The binder covered a surface of the DUF1579 domain-containing protein from Kineococcus where strands rich in aromatic residues met loops bearing leucine, tryptophan and several polar and acidic side chains. The binder was a helical minibinder of 70 residues.

Target sequence: MTSFADRAGTWAGQNSFRLLATDEPRPAPASAVLGVQGPLTTLAYAWEHPTDGDQAGSLTVGPGPDDGSAVALWGDSWHQAPEAKVLTGHRDGASVTVGYDYAPGQWRWEITLTATDDGLELRMDNVPLEGDEERYAAMAARLHRT

Starting binder sequence: MVPRPMQRLIYEVLRSDDLDEIASYEPYMSPIQKTLFRKARAKVLADPNYELTEYELEVLASLIRAARAN

The predicted pose of the binder on its target:
């Protein structure tokens, strides 16, 4: 199943944020509202930046033109604000992963939404496409139903 | 420690009024790096005496080197 219909509602938990792979992740409260409208999943989320305070974002994701593909619109009050970004990717089991390449051929920014056993996970990763670099999560929010 | 010539380049880039040049750096940056770059630029433009921290200088040096290598 690639639908988040059984996850509609309100969610709260913790987000861990870090700027660099070598930084210590900084946990802080996070929350989200997940909605489903037809083929679309909407996620309105909130998180706290360690020094810049309360932040909010939105991810709307739906099926792309190809089998198993996904397309999303993403905007966040902190990350590359105030730009909204069209992301592309795919669905795989309980997860949808969308992103875009930066530093062409070298890096990808990925956002993954996962329906976990009893919860919801939102991750944002820096993903190396080539070379010796290691991927790392810039954000990892683990949420439970409220 | 960021070398002084690179520090001067960082301030020059952040203070540039050439918006096309500024925009040319950003495709090489992650969303995090874009935010840091934009916030550092805003601080430097708002205060001619603003001194970037060592952390800001190290991150910005890395970003500018990556963008100019391509």
């Amino acid at each position: 199943m690639t639908s988040f219909a059984d996850r509609a509602g309100t969610w709260a938990g913790q987000n861990s944020f870090r700027l660099l792979a070598t930084d210590e992740p900084r946990p802080a409260p996070a929350s989200a509202v997940l909605g489903v409208q037809g083929p679309l999943t909407t996620l309105a989320y909130a998180w706290e930046h360690p020094t810049d305070g309360d932040q909010a974002g939105s991810l709307t994701v739906g099926p792309g033109p190809d089998d198993g593909s996904a397309v999303a619109l993403w905007g966040d009050s902190w990350h590359q604000a105030p730009e909204a970004k069209v992301l592309t990717g795919h669905r795989d089991g309980a997860s949808v992963t969308v992103g875009y390449d930066y530093a062409p051929g070298q890096w990808r920014w990925e956002i993954t939404l996962t329906a976990t056993d009893d919860g919801l996970e939102l991750r944002m990763d820096n993903v190396p496409l080539e070379g010796d670099e290691e991927r790392y999560a810039a954000m990892a929010a683990r949420l439970h139903r409220t | 420690m960021v070398p002084r010539p690179m520090q001067r380049l960082i301030y020059e880039v952040l203070r540039s009024d050439d918006l096309d040049e500024i925009a040319s750096y950003e495709p090489y940056m992650s969303p995090i790096q874009k935010t840091l770059f934009r916030k550092a630029r805003a601080k430097v433009l708002a205060d001619p005496n603003y001194e970037l921290t060592e952390y800001e200088l190290e991150v910005l040096a890395s970003l500018i080197r990556a963008a100019r290598a391509n």

All structures and binding effects described here were computed, and experiments might show something different. Each design was compared with the baseline, the best sequence up to that point, beginning with the starting binder.

## Design 1: K34H and R38T

With K34H and R38T, binding was expected to decrease relative to the baseline. In binder helix 3, K34 and R38 had formed salt bridges with target E83 and hydrogen bonds to target Q80, and R38 had also bonded to the backbone of target A81. The variant could not be placed with confidence. Losing positive charge beside target E83 was a plausible cause, although the effects of the mutations could not be separated.

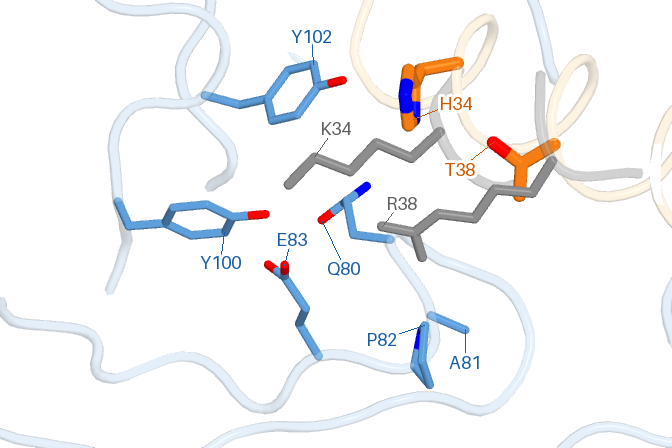
K34H and R38T near target Q80, A81 and E83, with old side chains in gray, new ones in orange and target residues in blue. The close-ups each come from a single predicted structure, whose polar contacts are dashed; a bond that most other predictions lack is treated as absent in the text.

## Design 2: I32P

Model output for I32P indicated greatly improved binding. In binder helix 3, I32 had rested against target L19, W78 and W109. Proline kept these partners and added target F17 and H79, while binder Q33 came into contact with target L19. The compact ring probably fitted this largely aromatic surface more closely, and proline is generally tolerated in the first turn of a helix. I32P was carried forward.

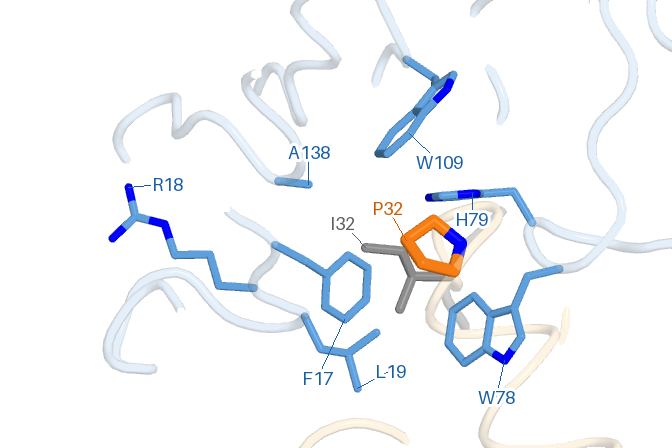
I32P among target F17, L19, W78, H79 and W109.

## Design 3: R38Y

Against the target, the R38Y form was predicted to perform far worse than the baseline. Binder R38 had paired with target E83, and no reliable binding geometry emerged for the variant. A neutral, rigid tyrosine ring cannot form that salt bridge, which may account for the result.

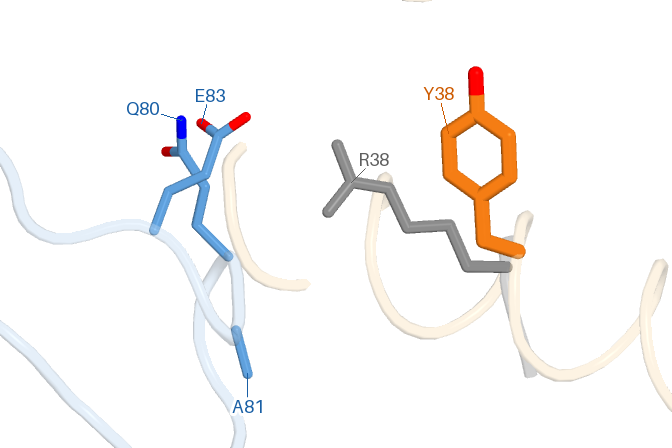
R38Y beside target Q80, A81 and E83.

## Design 4: R38K

The computed effect of R38K on affinity was detrimental. Lysine preserved the positive charge but, unlike arginine, held no persistent contact with target E83 or any other target residue. Charge alone thus appeared insufficient, and the longer reach and broader hydrogen-bonding group of arginine probably mattered.

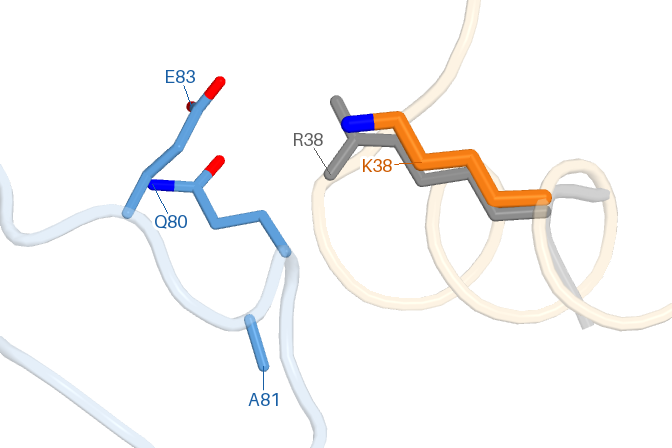
R38K with target Q80, A81 and E83.

## Design 5: Y28V

Predicted binding after Y28V was on par with that of the baseline. In binder helix 2, Y28 had only grazed target Y102, A103 and Q106, and valine made similarly faint contact with these and target W107. The aromatic ring seemed to contribute little in this setting. The baseline kept Y28.

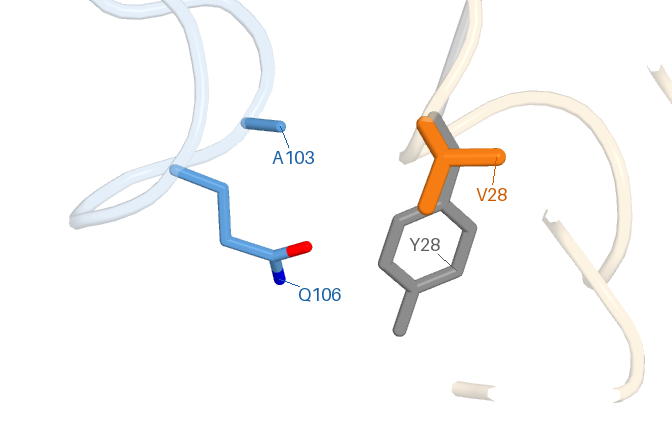
Y28V near target A103 and Q106.

## Design 6: P31Y and K34V

Once P31Y and K34V were introduced, binding was expected to fall far below that of the baseline. At the start of binder helix 3, P31 had nestled among target W74, H79, Q80, Y100 and W109, with a main-chain hydrogen bond to Q80. Binder K34 only brushed target Q80 and Y100 in this baseline. The variant had no dependable placement. Tyrosine may have crowded the proline site, but a contribution from K34V could not be excluded.

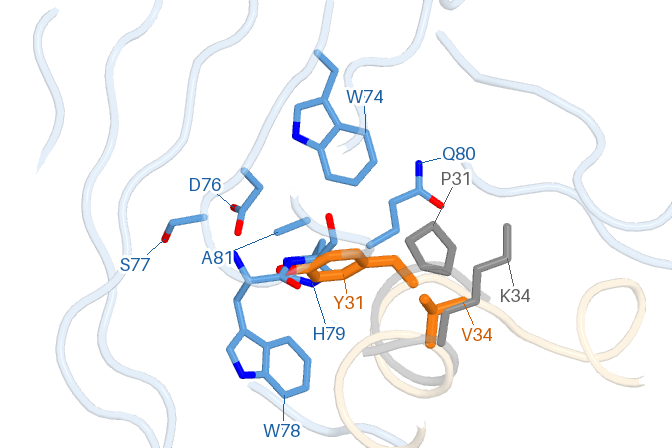
P31Y and K34V laid onto the earlier design's pose, with target W74, W78, H79 and Q80.

## Design 7: R38H and V59A

Modelling of R38H with V59A indicated severely impaired binding. Histidine lost the salt bridge to target E83. In binder helix 4, V59 had packed against target L19, whereas alanine scarcely reached target L19 and L20. Binder Y55 also lost its hydrogen bond and packing with target D23. Binder Q33 gained contact with target L20 and hydrogen bonds to target Y136 and the L19 backbone, apparently too little to offset the losses.

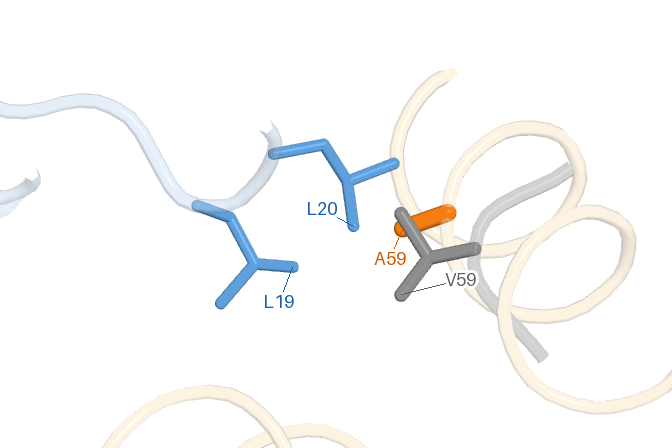
V59A beside target L19 and L20.

## Design 8: S30D

The S30D form was predicted to perform far worse against the target than the baseline. Binder S30, in the loop before helix 3, had lain against target Y102 and W109. Aspartate retained these contacts and added packing and a hydrogen bond with target N126, while binder Y55 stopped packing against target D23. The contacts alone did not explain so large a drop. One possibility was the cost of stripping water from a carboxylate held against aromatic rings.

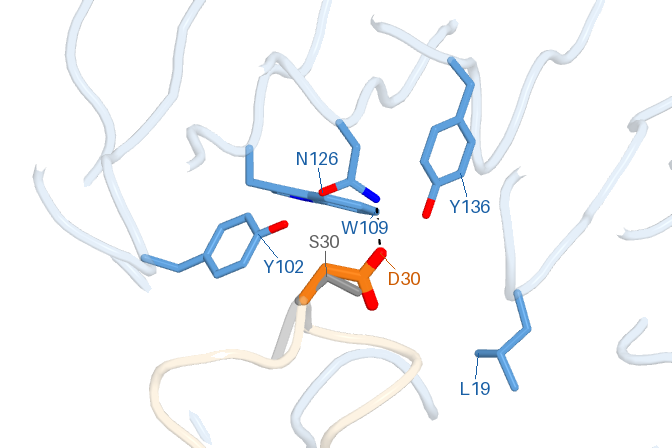
S30D with target Y102, W109 and N126.

## Design 9: S30F

The predicted effect of S30F on affinity was strongly detrimental. The serine contacts with target Y102 and W109 gave way to an uncertain arrangement of the complex. Although phenylalanine might seem a good match for aromatic neighbours, this position probably had room only for a small side chain.

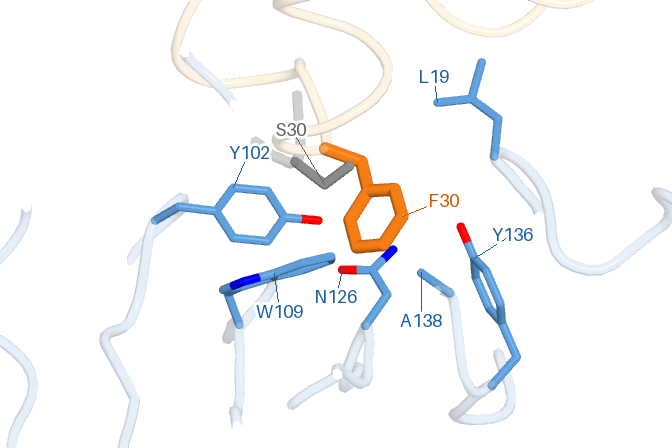
S30F laid onto the earlier design's pose, near target Y102, W109 and N126.

## Design 10: L36F

Modelled binding after L36F was better than that of the baseline. Both leucine and phenylalanine packed against target L19 from binder helix 3, and binder R38 gained a hydrogen bond to the backbone of target A81. The broader ring may have covered the target leucine more fully or adjusted how the helix sat. L36F joined I32P in the baseline.

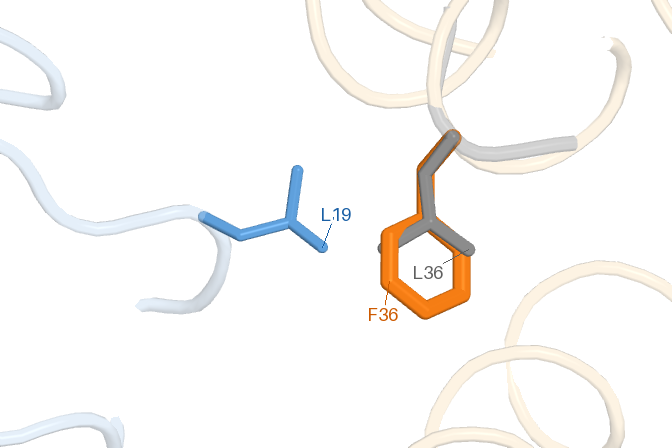
L36F beside target L19.

## Design 11: M29P and K39N

With M29P and K39N, binding was expected to decrease sharply relative to the baseline. Binder loop residue M29 had made only marginal contact with target Y102, whereas K39 in helix 3 had lain against target W78 and formed a salt bridge with target D52. The variant's position on the target remained unresolved. Loss of the charge, a loop stiffened by proline, or both could have been responsible.

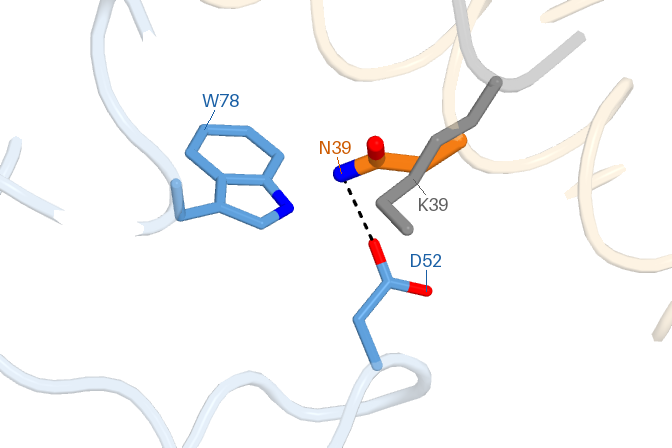
K39N near target D52 and W78.

## Design 12: P31I

Model output for P31I pointed to greatly impaired binding. Binder P31 had occupied the site lined by target W74, H79, Y100 and W109, and isoleucine yielded no trustworthy complex. Since isoleucine is also nonpolar, the site appeared to depend on the shape or backbone constraint of proline as well as its hydrophobicity.

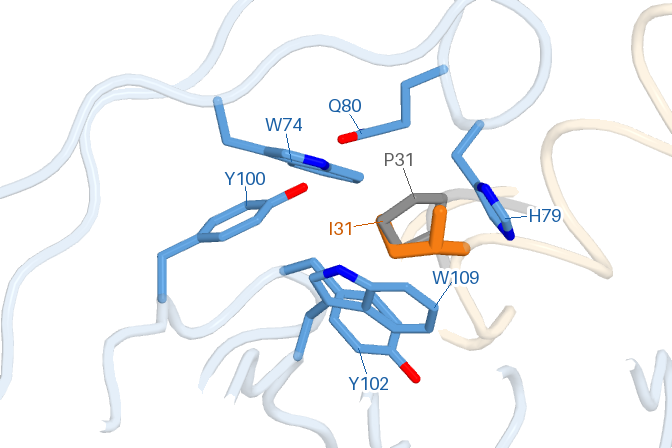
P31I among target W74, H79, Q80, Y100 and W109.

## Design 13: P31V

Against the target, the P31V form was computed to perform far worse than the baseline. Valine is close to proline in size, yet it gave no reliable counterpart to the aromatic packing or the main-chain bond with target Q80. Excess bulk was therefore unlikely to be the whole explanation at this position, and the ring itself probably mattered.

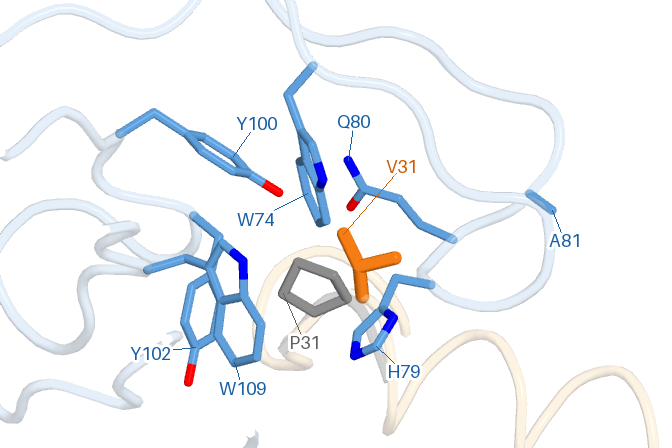
P31V laid onto the earlier design's pose, with target W74, H79, Q80, Y100 and W109.

## Design 14: S30M and P31M

The expected effect of S30M with P31M on affinity was highly detrimental. Binder S30 and P31 had together covered an aromatic patch including target Y100, Y102 and W109, and the variant could not be positioned with any certainty. Long, flexible methionines were presumably poor substitutes for these compact residues, although the share of each was unknown.

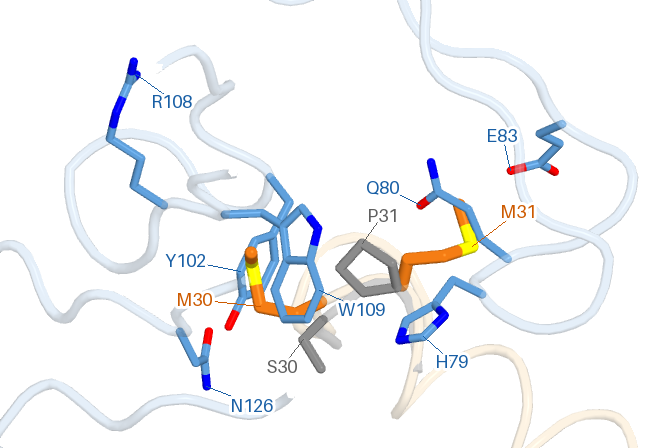
S30M and P31M laid onto the earlier design's pose, near target H79, Q80, Y102 and W109.

## Design 15: P31N and P32Y

Predicted binding after P31N and P32Y was far worse than that of the baseline. Both binder prolines had contacted target H79 and W109, with P32 also reaching target L19 and W78. No well-defined interface was obtained for their replacements. A polar amide and a large ring together may have disrupted the close fit at the start of helix 3.

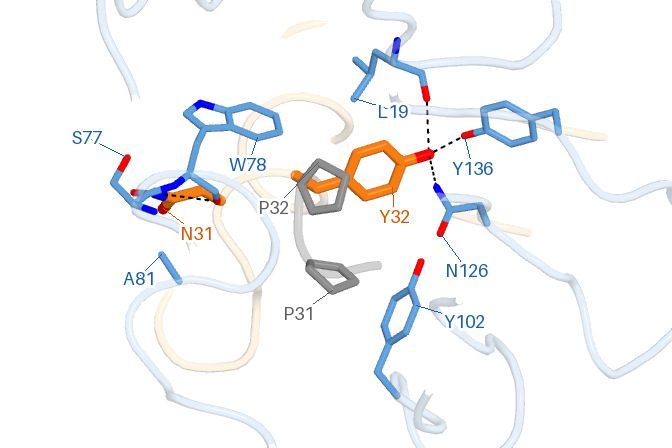
P31N and P32Y with target L19, W78 and Y102.

## Design 16: K39E

Once K39E was introduced, binding was expected to drop steeply relative to the baseline. Binder K39 had offered its charge to target D52 while packing against target W78, and the glutamate variant settled into no clear orientation. Charge reversal probably turned the attraction to D52 into repulsion.

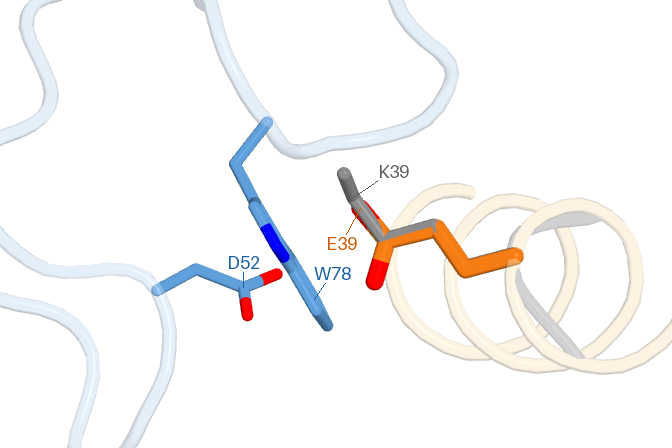
K39E laid onto the earlier design's pose, beside target D52 and W78.

## Design 17: Q33F and K39N

Modelling of Q33F with K39N indicated impaired binding. In binder helix 3, F33 kept the glutamine's contact with target L19 and added target L20, and binder Y55 also gained contact with L19. Binder N39 hydrogen-bonded to target D52 but lacked the salt bridge and the packing against target W78. The added nonpolar contact may have failed to make up for the lysine, although neither mutation was tested alone.

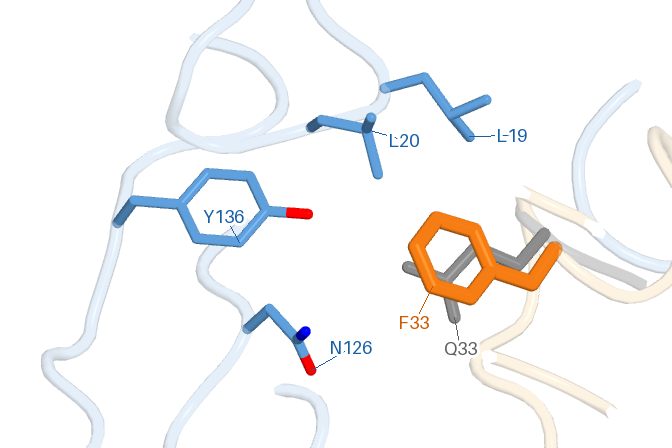
Q33F near target L19, L20, N126 and Y136.

## Design 18: M1G and P27A

The form carrying M1G and P27A was predicted to perform better against the target than the baseline. Binder residue 1 had no lasting target contact before or after, and residue 27 in helix 2 only skimmed target Y102 and A103 in either form. Binder Y28 gained packing against target Q106, while binder R38 lost its hydrogen bond to the target A81 backbone. These changes did not clearly explain the result, and neither mutation could be credited alone. Both were carried forward.

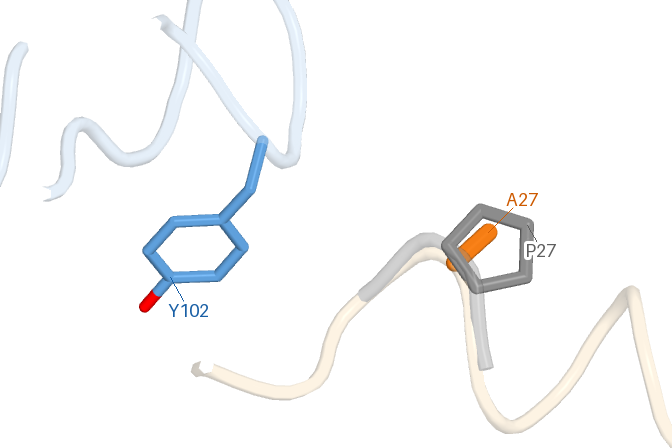
P27A beside target Y102.

## The best design and the target's preferences

Design 18 ranked highest overall. It carried M1G, P27A, I32P and L36F, had a confidently modelled interface, and was predicted to bind far better than the starting binder.

Final binder sequence: GVPRPMQRLIYEVLRSDDLDEIASYEAYMSPPQKTFFRKARAKVLADPNYELTEYELEVLASLIRAARAN

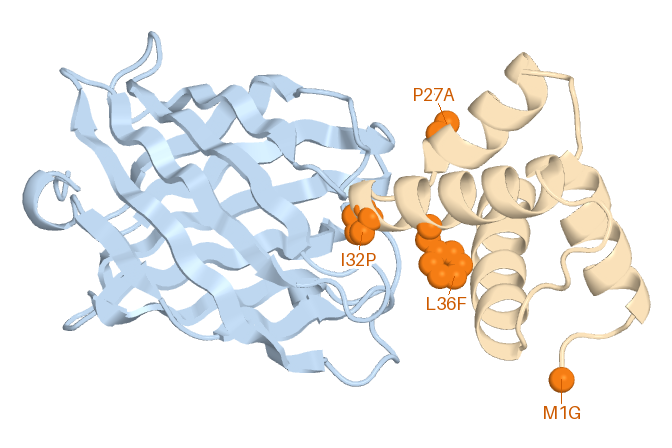
The whole final complex, with the target in pale blue, the binder in pale orange and the side chains that differ from the start as orange spheres.

The predictions favored a binder that presented helix 3 and its preceding loop to the target, with compact residues against the aromatic patch. These were a small, neutral serine at binder position 30 against target Y102 and W109, proline at 31 among target W74, H79, Q80, Y100 and W109, and proline at 32 against target L19, W78, H79 and W109. At binder position 36, phenylalanine was preferred to leucine over target L19. Farther along the helix, the predictions favored long, positive side chains facing the target's acidic loop residues: arginine at 38 for target E83 and lysine at 39 for target D52. Binder T35, Y55 and N70 added hydrogen bonds to the target W78 and Q80 backbone, D23 and Q106, respectively, but were never varied.

The changes to avoid, on these predictions, were replacing binder P31, placing bulk or negative charge at position 30, exchanging R38 even for lysine, and reversing, or probably just removing, the charge of K39. Added contacts did not in themselves bring better predicted binding, which appeared to rest on a close fit at the aromatic patch with the neighbouring salt bridges intact.